# Reading a nanobody interface on 1-deoxy-D-xylulose 5-phosphate reductoisomerase

The starting design is a 113-residue nanobody that rests against a mostly helical patch of 1-deoxy-D-xylulose 5-phosphate reductoisomerase from Enterobacterales. The target sequence may cover only one domain of the enzyme.

Target: MKQLTILGSTGSIGCSTLDVVRHNPEHFRVVALVAGKNVTRMVEQCLEFSPRYAVMDDEASAKLLKTMLQQQGSRTEVLSGATSRLRYGSA

Starting nanobody: DVQLQASGGGSVQAGGSLRLSCVASQNIENINLMGWYRQVPGSQRERVALIGKNLKIYAGSVEGRFTISRDNAKNSIYLQMNNLKPEDSAVYYCRAIDRGQYWGQGTQVTVSS

Modelled complex:
């Protein structure tokens, strides 16, 4: 089981990477998803893949994502902004 | 596993209305997120509308014309499509997202000018 952090998860490369994960669930586990401002796609991805962490570029996007995920019962922890905190995704 | 059955597509003249239905095989009250997507040949599926608990999101191209709704008693979601345009012509799919994803079969919507 390989644990993944996916940078740019809402972009075309990130979506293609997640497609590989979707078709190989016995081999891959998403620990963190990192994206810019596409909150809607992050909501979809977090609810599909149940990552431990989700990271958005700015605090406004992170706050909106956190509210939406909590309303849907997700346990994903939402973070914003600071690149040093993205070390959680390297595990 | 969630099995989804979409229906309600058809042909209509521009300006007309249609209502799509999507029935789930199990209680949808606990499903995190459901929605409608559409696809024209040669393109990727695009999001039209999402519904969750106290959450509705629409694509900008359909906002004000389409309404997504949920009826937990009937295990169904709906898409009311008003003021239809030829560019709304597509195969429409319903999707459920709950620690994985599930897709229904498509229902064709054709809007003639």
């Amino acid at each position: 089981m390989k644990q993944l952090t996916i940078l740019g998860s809402t972009g075309s490369i990130g979506c293609s990477t997640l497609d590989v994960v979707r078709h190989n669930p016995e081999h891959f586990r998403v620990v963190a998803l990192v994206a810019g401002k596409n909150v809607t796609r992050m909501v979809e991805q977090c609810l599909e893949f149940s990552p431990r962490y989700a990271v958005m570029d700015d605090e406004a996007s992170a706050k909106l994502l956190k509210t939406m995920l909590q309303q849907q019962g997700s346990r994903t922890e939402v973070l914003s902004g600071a690149t040093s905190r993205l070390r959680y995704g390297s595990a | 596993d969630v099995q989804l059955q979409a229906s309600g597509g058809g042909s209509v003249q521009a300006g007309g209305s249609l209502r799509l239905s999507c029935v789930a095989s199990q209680n949808i009250e606990n499903i995190n997120l459901m929605g409608w997507y559409r696809q024209v040949p040669g393109s990727q599926r695009e999001r039209v509308a999402l519904i969750g608990k106290n959450l509705k999101i629409y694509a900008g191209s359909v906002e004000g014309r389409f309404t997504i709704s949920r009826d937990n008693a009937k295990n169904s979601i709906y898409l009311q499509m008003n003021n239809l345009k030829p560019e709304d012509s597509a195969v429409y799919y319903c999707r459920a997202i709950d620690r994985g994803q599930y897709w229904g079969q498509g229902t064709q919507v054709t809007v003639s000018s």

All structures and binding changes here are computed predictions, unconfirmed by measurement. Numbering runs sequentially along each chain and follows no antibody scheme.

The binder's framework residues Tyr37 and Arg47 meet the target's Glu44 through a hydrogen bond and a salt bridge, respectively. CDR1 lies against the target's Glu44 and Leu47, CDR2 reaches toward Met68 and Gln72, and CDR3 runs along Leu47 and Glu48.

Every swap is in the nanobody. Each variant is built on and compared with the current lead, the best design so far, and its swaps are kept only if it improves on that lead.

## L33Y, L50W and L55F

Leu33 in CDR1 rests on the target's Glu44 and Leu47. In CDR2, Leu50 touches the target's Glu44, and Leu55 its Met68 and Gln72. What happens when all three become aromatic?

The result is a large predicted loss, with no reliable placement on the target. The rings may crowd the interface, though no single swap can be blamed.

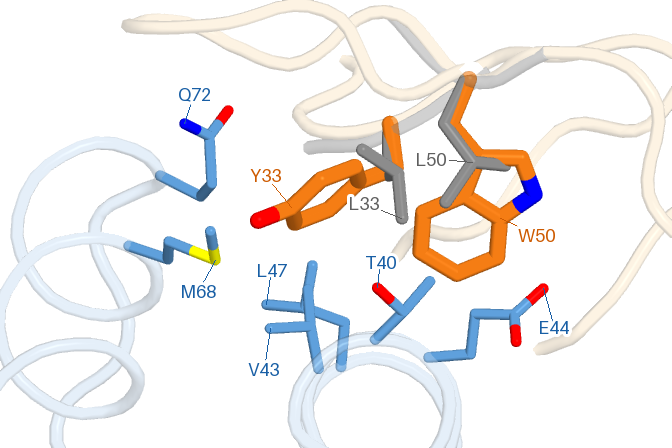
L33Y and L50W overlaid on the lead's pose near Glu44, Leu47 and Met68, with old side chains gray, new ones orange and target residues blue. Here and below, any dashes link polar atoms that lie close in one sampled model; only those that persist from model to model count as bonds in the text.

## L33F

Phenylalanine keeps the hydrophobic character of Leu33 but enlarges it. How does this swap alone fare against the target's Glu44 and Leu47?

It is predicted to be very harmful, leaving the binding pose uncertain. The space probably suits a branched aliphatic side chain better than a rigid ring, which would also fit the tyrosine variant.

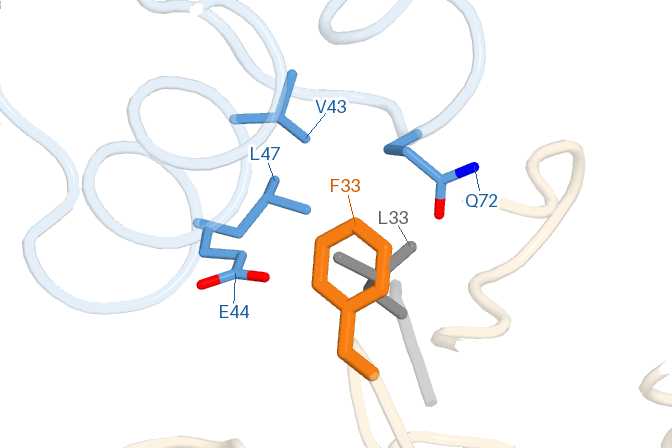
L33F beside the target's Val43, Glu44 and Leu47.

## L50N, R95Y and Q101D

Leu50 touches the target's Glu44. In CDR3, Arg95 forms salt bridges with the target's Glu44 and Glu48 while lying near its like-charged Arg22, and Gln101 leans on Arg22 and Glu48. What follows from making the leucine polar, the arginine aromatic and the glutamine acidic?

A large predicted loss follows, and no dependable complex emerges. Removing a positive charge and adding a negative one beside the glutamates is a plausible cause, but L50N may contribute.

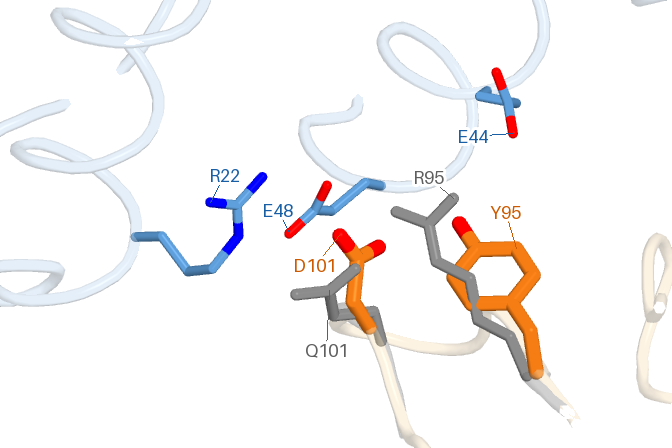
R95Y and Q101D overlaid on the lead's pose near the target's Arg22, Glu44 and Glu48.

## I57V, R99Y and G100Q

Ile57 in CDR2 contacts the target's Thr40 and Met68. In CDR3, Arg99 and Gly100 make backbone-to-backbone hydrogen bonds with the target's Leu47 and Glu48, respectively, and Arg99 also bonds to its Ser50. How does the design take a shorter residue at 57 and new side chains along this loop?

The combination is predicted to be very harmful, with no trustworthy pose. Replacing glycine could distort the backbone pairing, although that swap is not isolated.

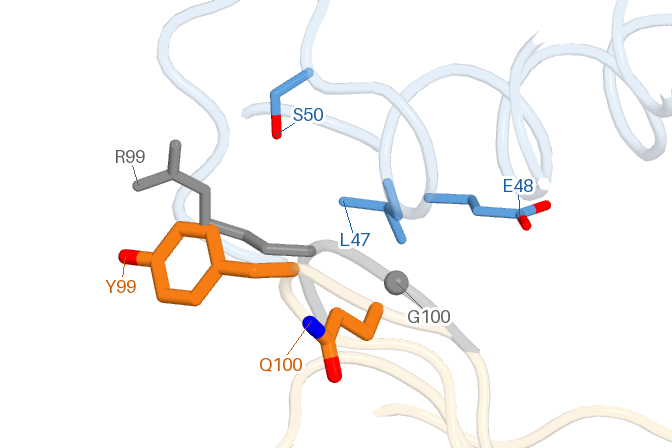
R99Y and G100Q overlaid on the lead's pose near the target's Leu47, Glu48 and Ser50.

## N32S, G52L and K53L

Asn32 in CDR1 touches the target's Leu47. In CDR2, Gly52 only grazes the target's Gln72, while Lys53 has a backbone hydrogen bond with it. What do a serine and two leucines do here?

They bring a large predicted loss, and the nanobody finds no convincing position. Leucine may not fit where glycine stood, but the causes cannot be separated.

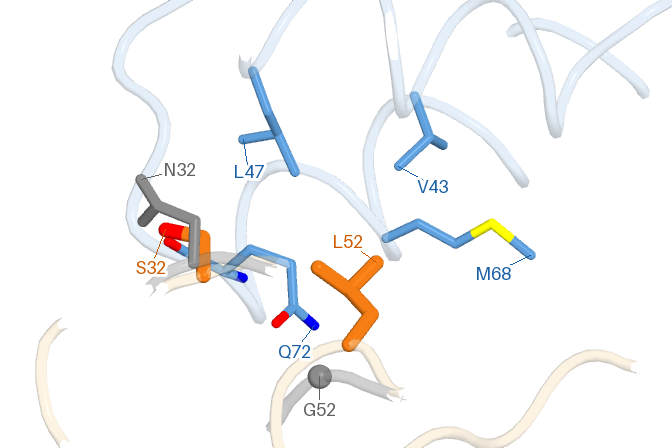
N32S and G52L overlaid on the lead's pose near the target's Leu47, Met68 and Gln72.

## Q101H

Gln101 lies against the target's Arg22 and Glu48. What if a histidine ring replaces its flexible amide?

This one swap is predicted to be very harmful, and the pose becomes unreliable. A ring may fit poorly beside these charged residues, though the original contacts hardly explain so large an effect.

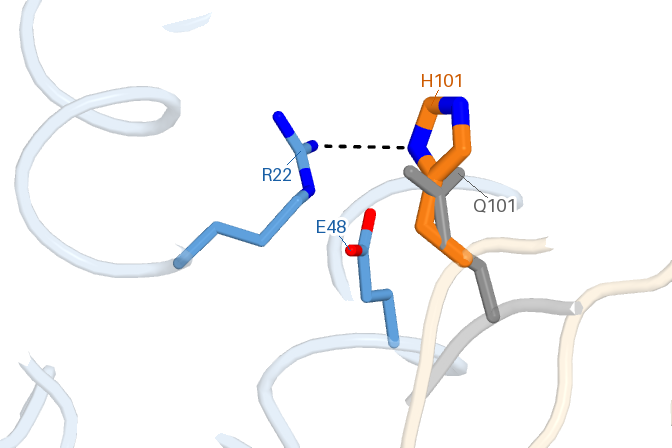
Q101H beside the target's Arg22 and Glu48.

## L50M, L55F and I57R

These CDR2 residues cover the target's Glu44 (Leu50), Met68 and Gln72 (Leu55), and Thr40 and Met68 (Ile57). How do methionine, phenylalanine and arginine serve instead?

Together they give a large predicted loss, without a credible docking arrangement. Added bulk and charge may disturb the hydrophobic packing around Met68.

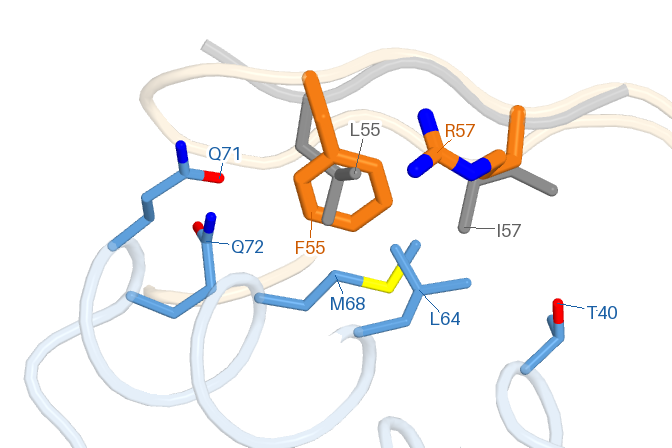
L55F and I57R overlaid on the lead's pose near the target's Thr40, Met68 and Gln72.

## L55A, R99K and Q101E

Alanine trims Leu55 back from the target's Met68 and Gln72. Lysine keeps the charge of Arg99, which bonds to the target's Leu47 and Ser50, and glutamate adds charge at Gln101, beside its Arg22 and Glu48. What is the net effect?

The set is predicted to be very harmful, and its placement is unresolved. Lost packing on Met68 or repulsion from Glu48 could account for this.

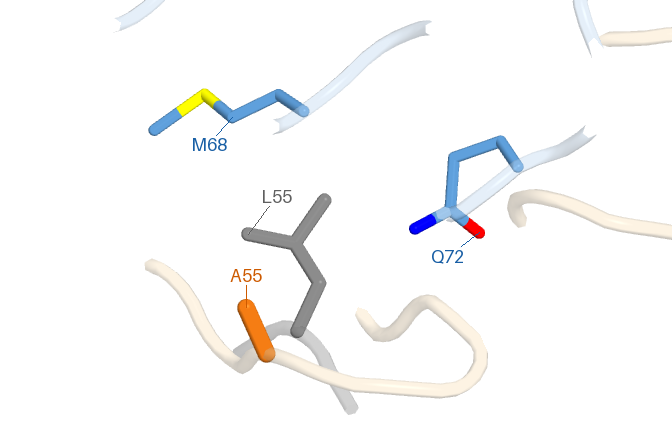
L55A overlaid on the lead's pose near the target's Met68 and Gln72.

## L55R, R95G and R99G

An arginine replaces Leu55 over the target's Met68 and Gln72. Glycines replace Arg95, partner to the target's Glu44 and Glu48, and Arg99, partner to its Leu47 and Ser50. Where does this redistribution of charge lead?

It leads to a large predicted loss and no settled pose. Glycine cannot make the salt bridges of Arg95, and a charge may suit Met68 poorly, but neither explanation is tested alone.

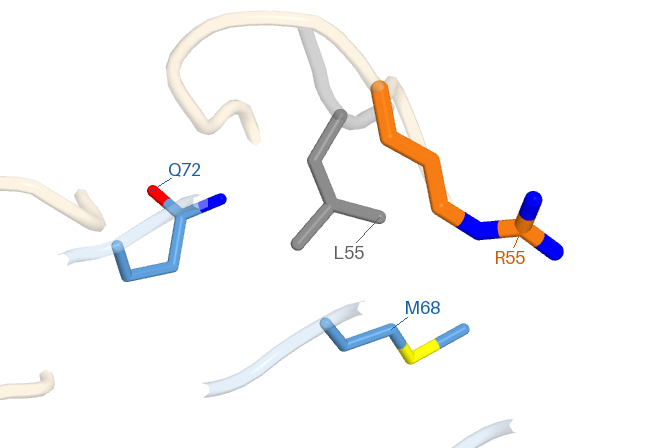
L55R overlaid on the lead's pose near the target's Met68 and Gln72.

## K53R, N54G and Q101L

Lys53 has its backbone hydrogen bond with the target's Gln72, Asn54 in CDR2 just brushes its Gln71, and Gln101 meets its Arg22 and Glu48. How do arginine, glycine and leucine compare?

The variant is predicted to be very harmful, yielding no believable complex. Leucine may be unwelcome among charged neighbors, or CDR2 may change shape.

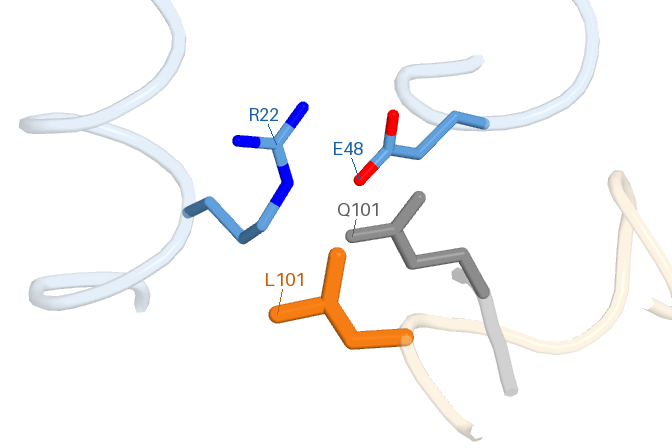
Q101L overlaid on the lead's pose near the target's Arg22 and Glu48.

## L55H

Histidine is flatter and more polar than Leu55. What does it do by itself against the target's Met68 and Gln72?

It causes a large predicted loss, with the binding position left in doubt. Since variants carrying phenylalanine, alanine or arginine here also fare badly, Met68 seems to favor leucine's particular size and greasy surface.

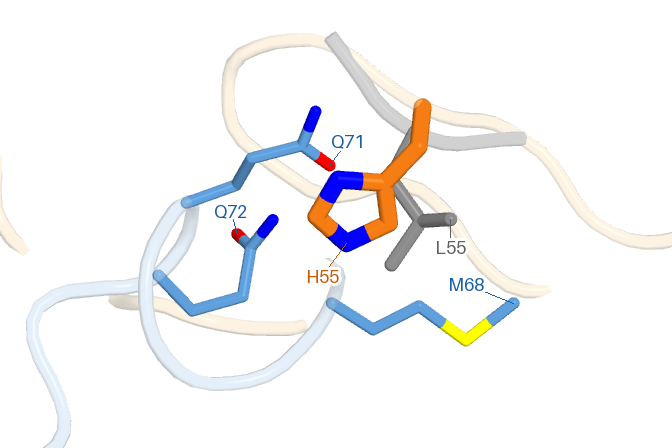
L55H overlaid on the lead's pose near the target's Met68, Gln71 and Gln72.

## N32Q

Asn32 touches the target's Leu47. What changes when its amide sits one carbon farther out?

The swap is predicted to be helpful, and this variant becomes the current lead. Gln32 keeps the Leu47 contact, rests against the target's Gln72 and hydrogen-bonds to that residue's backbone. The extra reach probably explains the gain, even though the binder's Leu55 loses contact with Gln72.

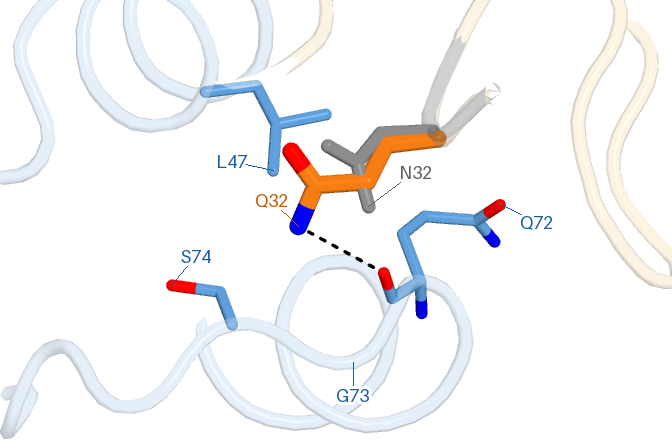
N32Q beside the target's Leu47, Gln72 and Gly73.

## R99G

In the current lead, Arg99 pairs its backbone with that of the target's Leu47, and the earlier Ser50 bond is not seen. What does removing the side chain do?

It is predicted to be harmless but brings no clear gain, so the lead keeps Arg99. Gly99 makes the same backbone hydrogen bond, suggesting that the main chain does the work here.

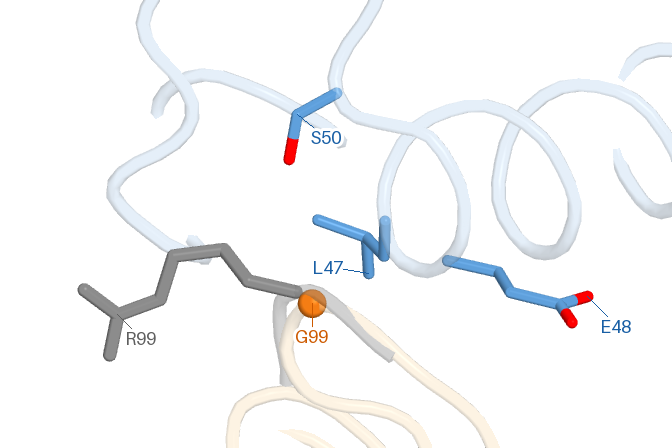
R99G beside the target's Leu47, Glu48 and Ser50.

## Q32V, G52L and R95K

Gln32 contacts the target's Leu47 and Gln72, Gly52 skims Gln72, and Arg95 bridges to Glu44 and Glu48. What comes of valine, leucine and lysine in their places?

A large predicted loss results, with no secure pose. Valine cannot make the side-chain hydrogen bond of Gln32, though crowding at 52 or lysine's different geometry could matter as much.

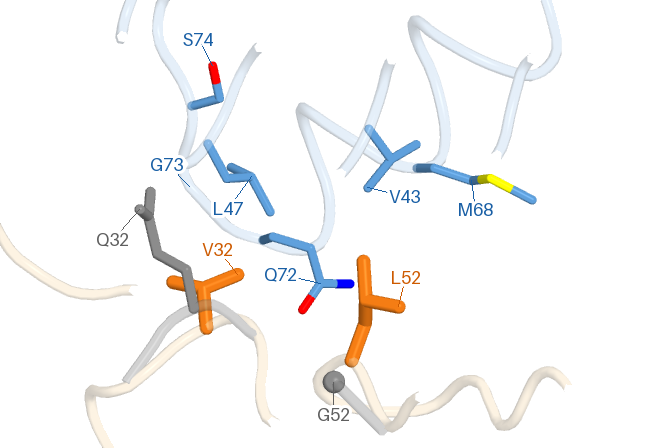
Q32V and G52L overlaid on the lead's pose near the target's Leu47, Met68 and Gln72.

## D98S, R99G and Q101S

In CDR3, Asp98 makes only glancing contact with the target's Leu47, Arg99 bonds to its backbone, and Gln101 touches the target's Arg22 and Glu48. What happens when all three shrink?

This is a predicted gain, and all three swaps enter the current lead. Ser98 still only grazes Leu47, Gly99 keeps the backbone bond, and Ser101 touches Glu48 but no longer Arg22.

Because R99G alone made little difference, the benefit probably involves one or both serines. Less crowding, or less negative charge near an acidic surface, might help, but no new contact explains it.

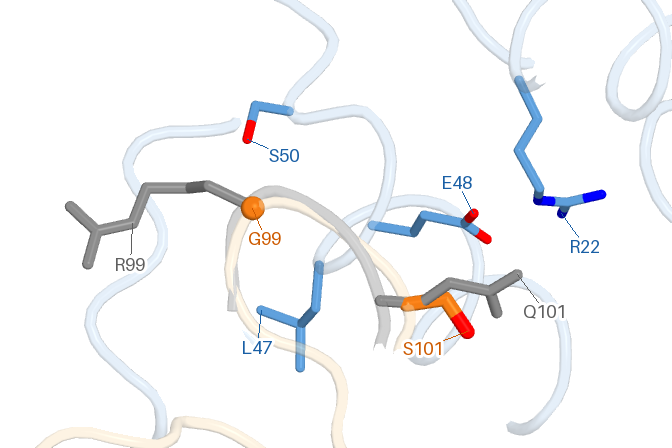
R99G and Q101S beside the target's Arg22, Leu47 and Glu48.

## L50F, G52V and R95K

Leu50 rests on the target's Glu44, Gly52 lies at the edge of its Gln72, and Arg95 pairs with Glu44 and Glu48. How does the lead respond to two larger hydrophobic residues and a lysine?

The swaps are predicted to be very harmful, leaving no well-defined complex, and the lead stands. Added bulk may clash, or lysine may span the glutamates less well than arginine.

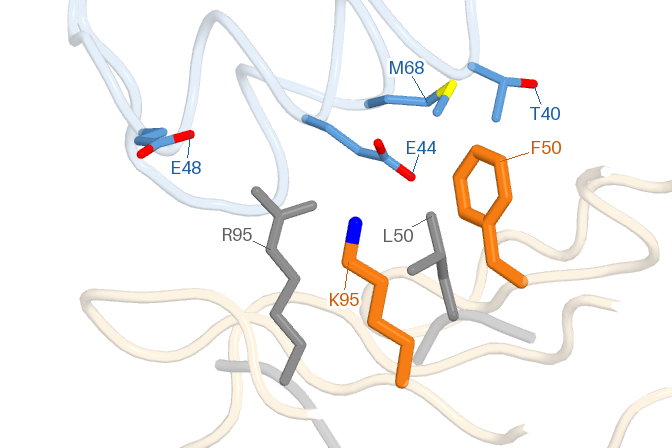
L50F and R95K near the target's Glu44, Glu48 and Met68.

## What the target wants

The best design overall carries N32Q, D98S, R99G and Q101S. It shows a large predicted gain over the start, and its interface is modelled with confidence.

Final nanobody: DVQLQASGGGSVQAGGSLRLSCVASQNIENIQLMGWYRQVPGSQRERVALIGKNLKIYAGSVEGRFTISRDNAKNSIYLQMNNLKPEDSAVYYCRAISGGSYWGQGTQVTVSS

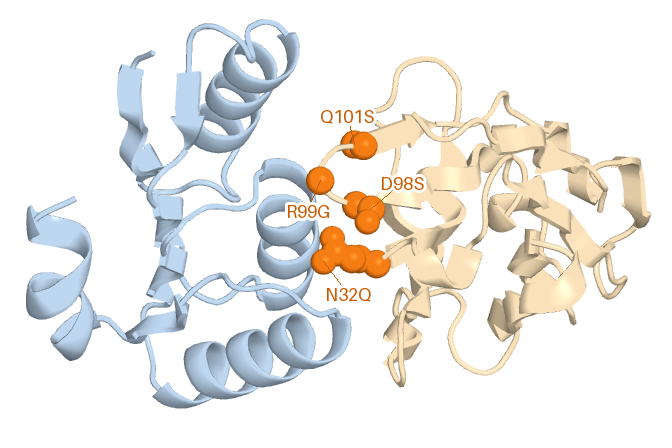
The final complex, with the target pale blue, the binder pale orange and side chains that differ from the start as orange spheres.

The predictions favor a binder that meets the target's Glu44 and Glu48 with positive charge and hydrogen bonds, supplied by the binder's Arg47, Arg95 and Tyr37. Aliphatic side chains provide the packing: the binder's Leu33, Leu50 and Ile97 around the target's Glu44 to Glu48 stretch, and Leu55 and Ile57 on its Met68.

The predictions also favor glutamine at binder position 32, long enough to reach the backbone of the target's Gln72. In CDR3, the glycines at 99 and 100 pair with the target's backbone, and small serines at 98 and 101 are favored in combination with Gly99.

The clearest things to avoid, each a large predicted loss on its own, are phenylalanine at binder position 33 and histidine at 55 or 101. Replacing the binder's Leu50, Gly52 or Arg95 also looks risky, although those positions are only ever changed alongside others.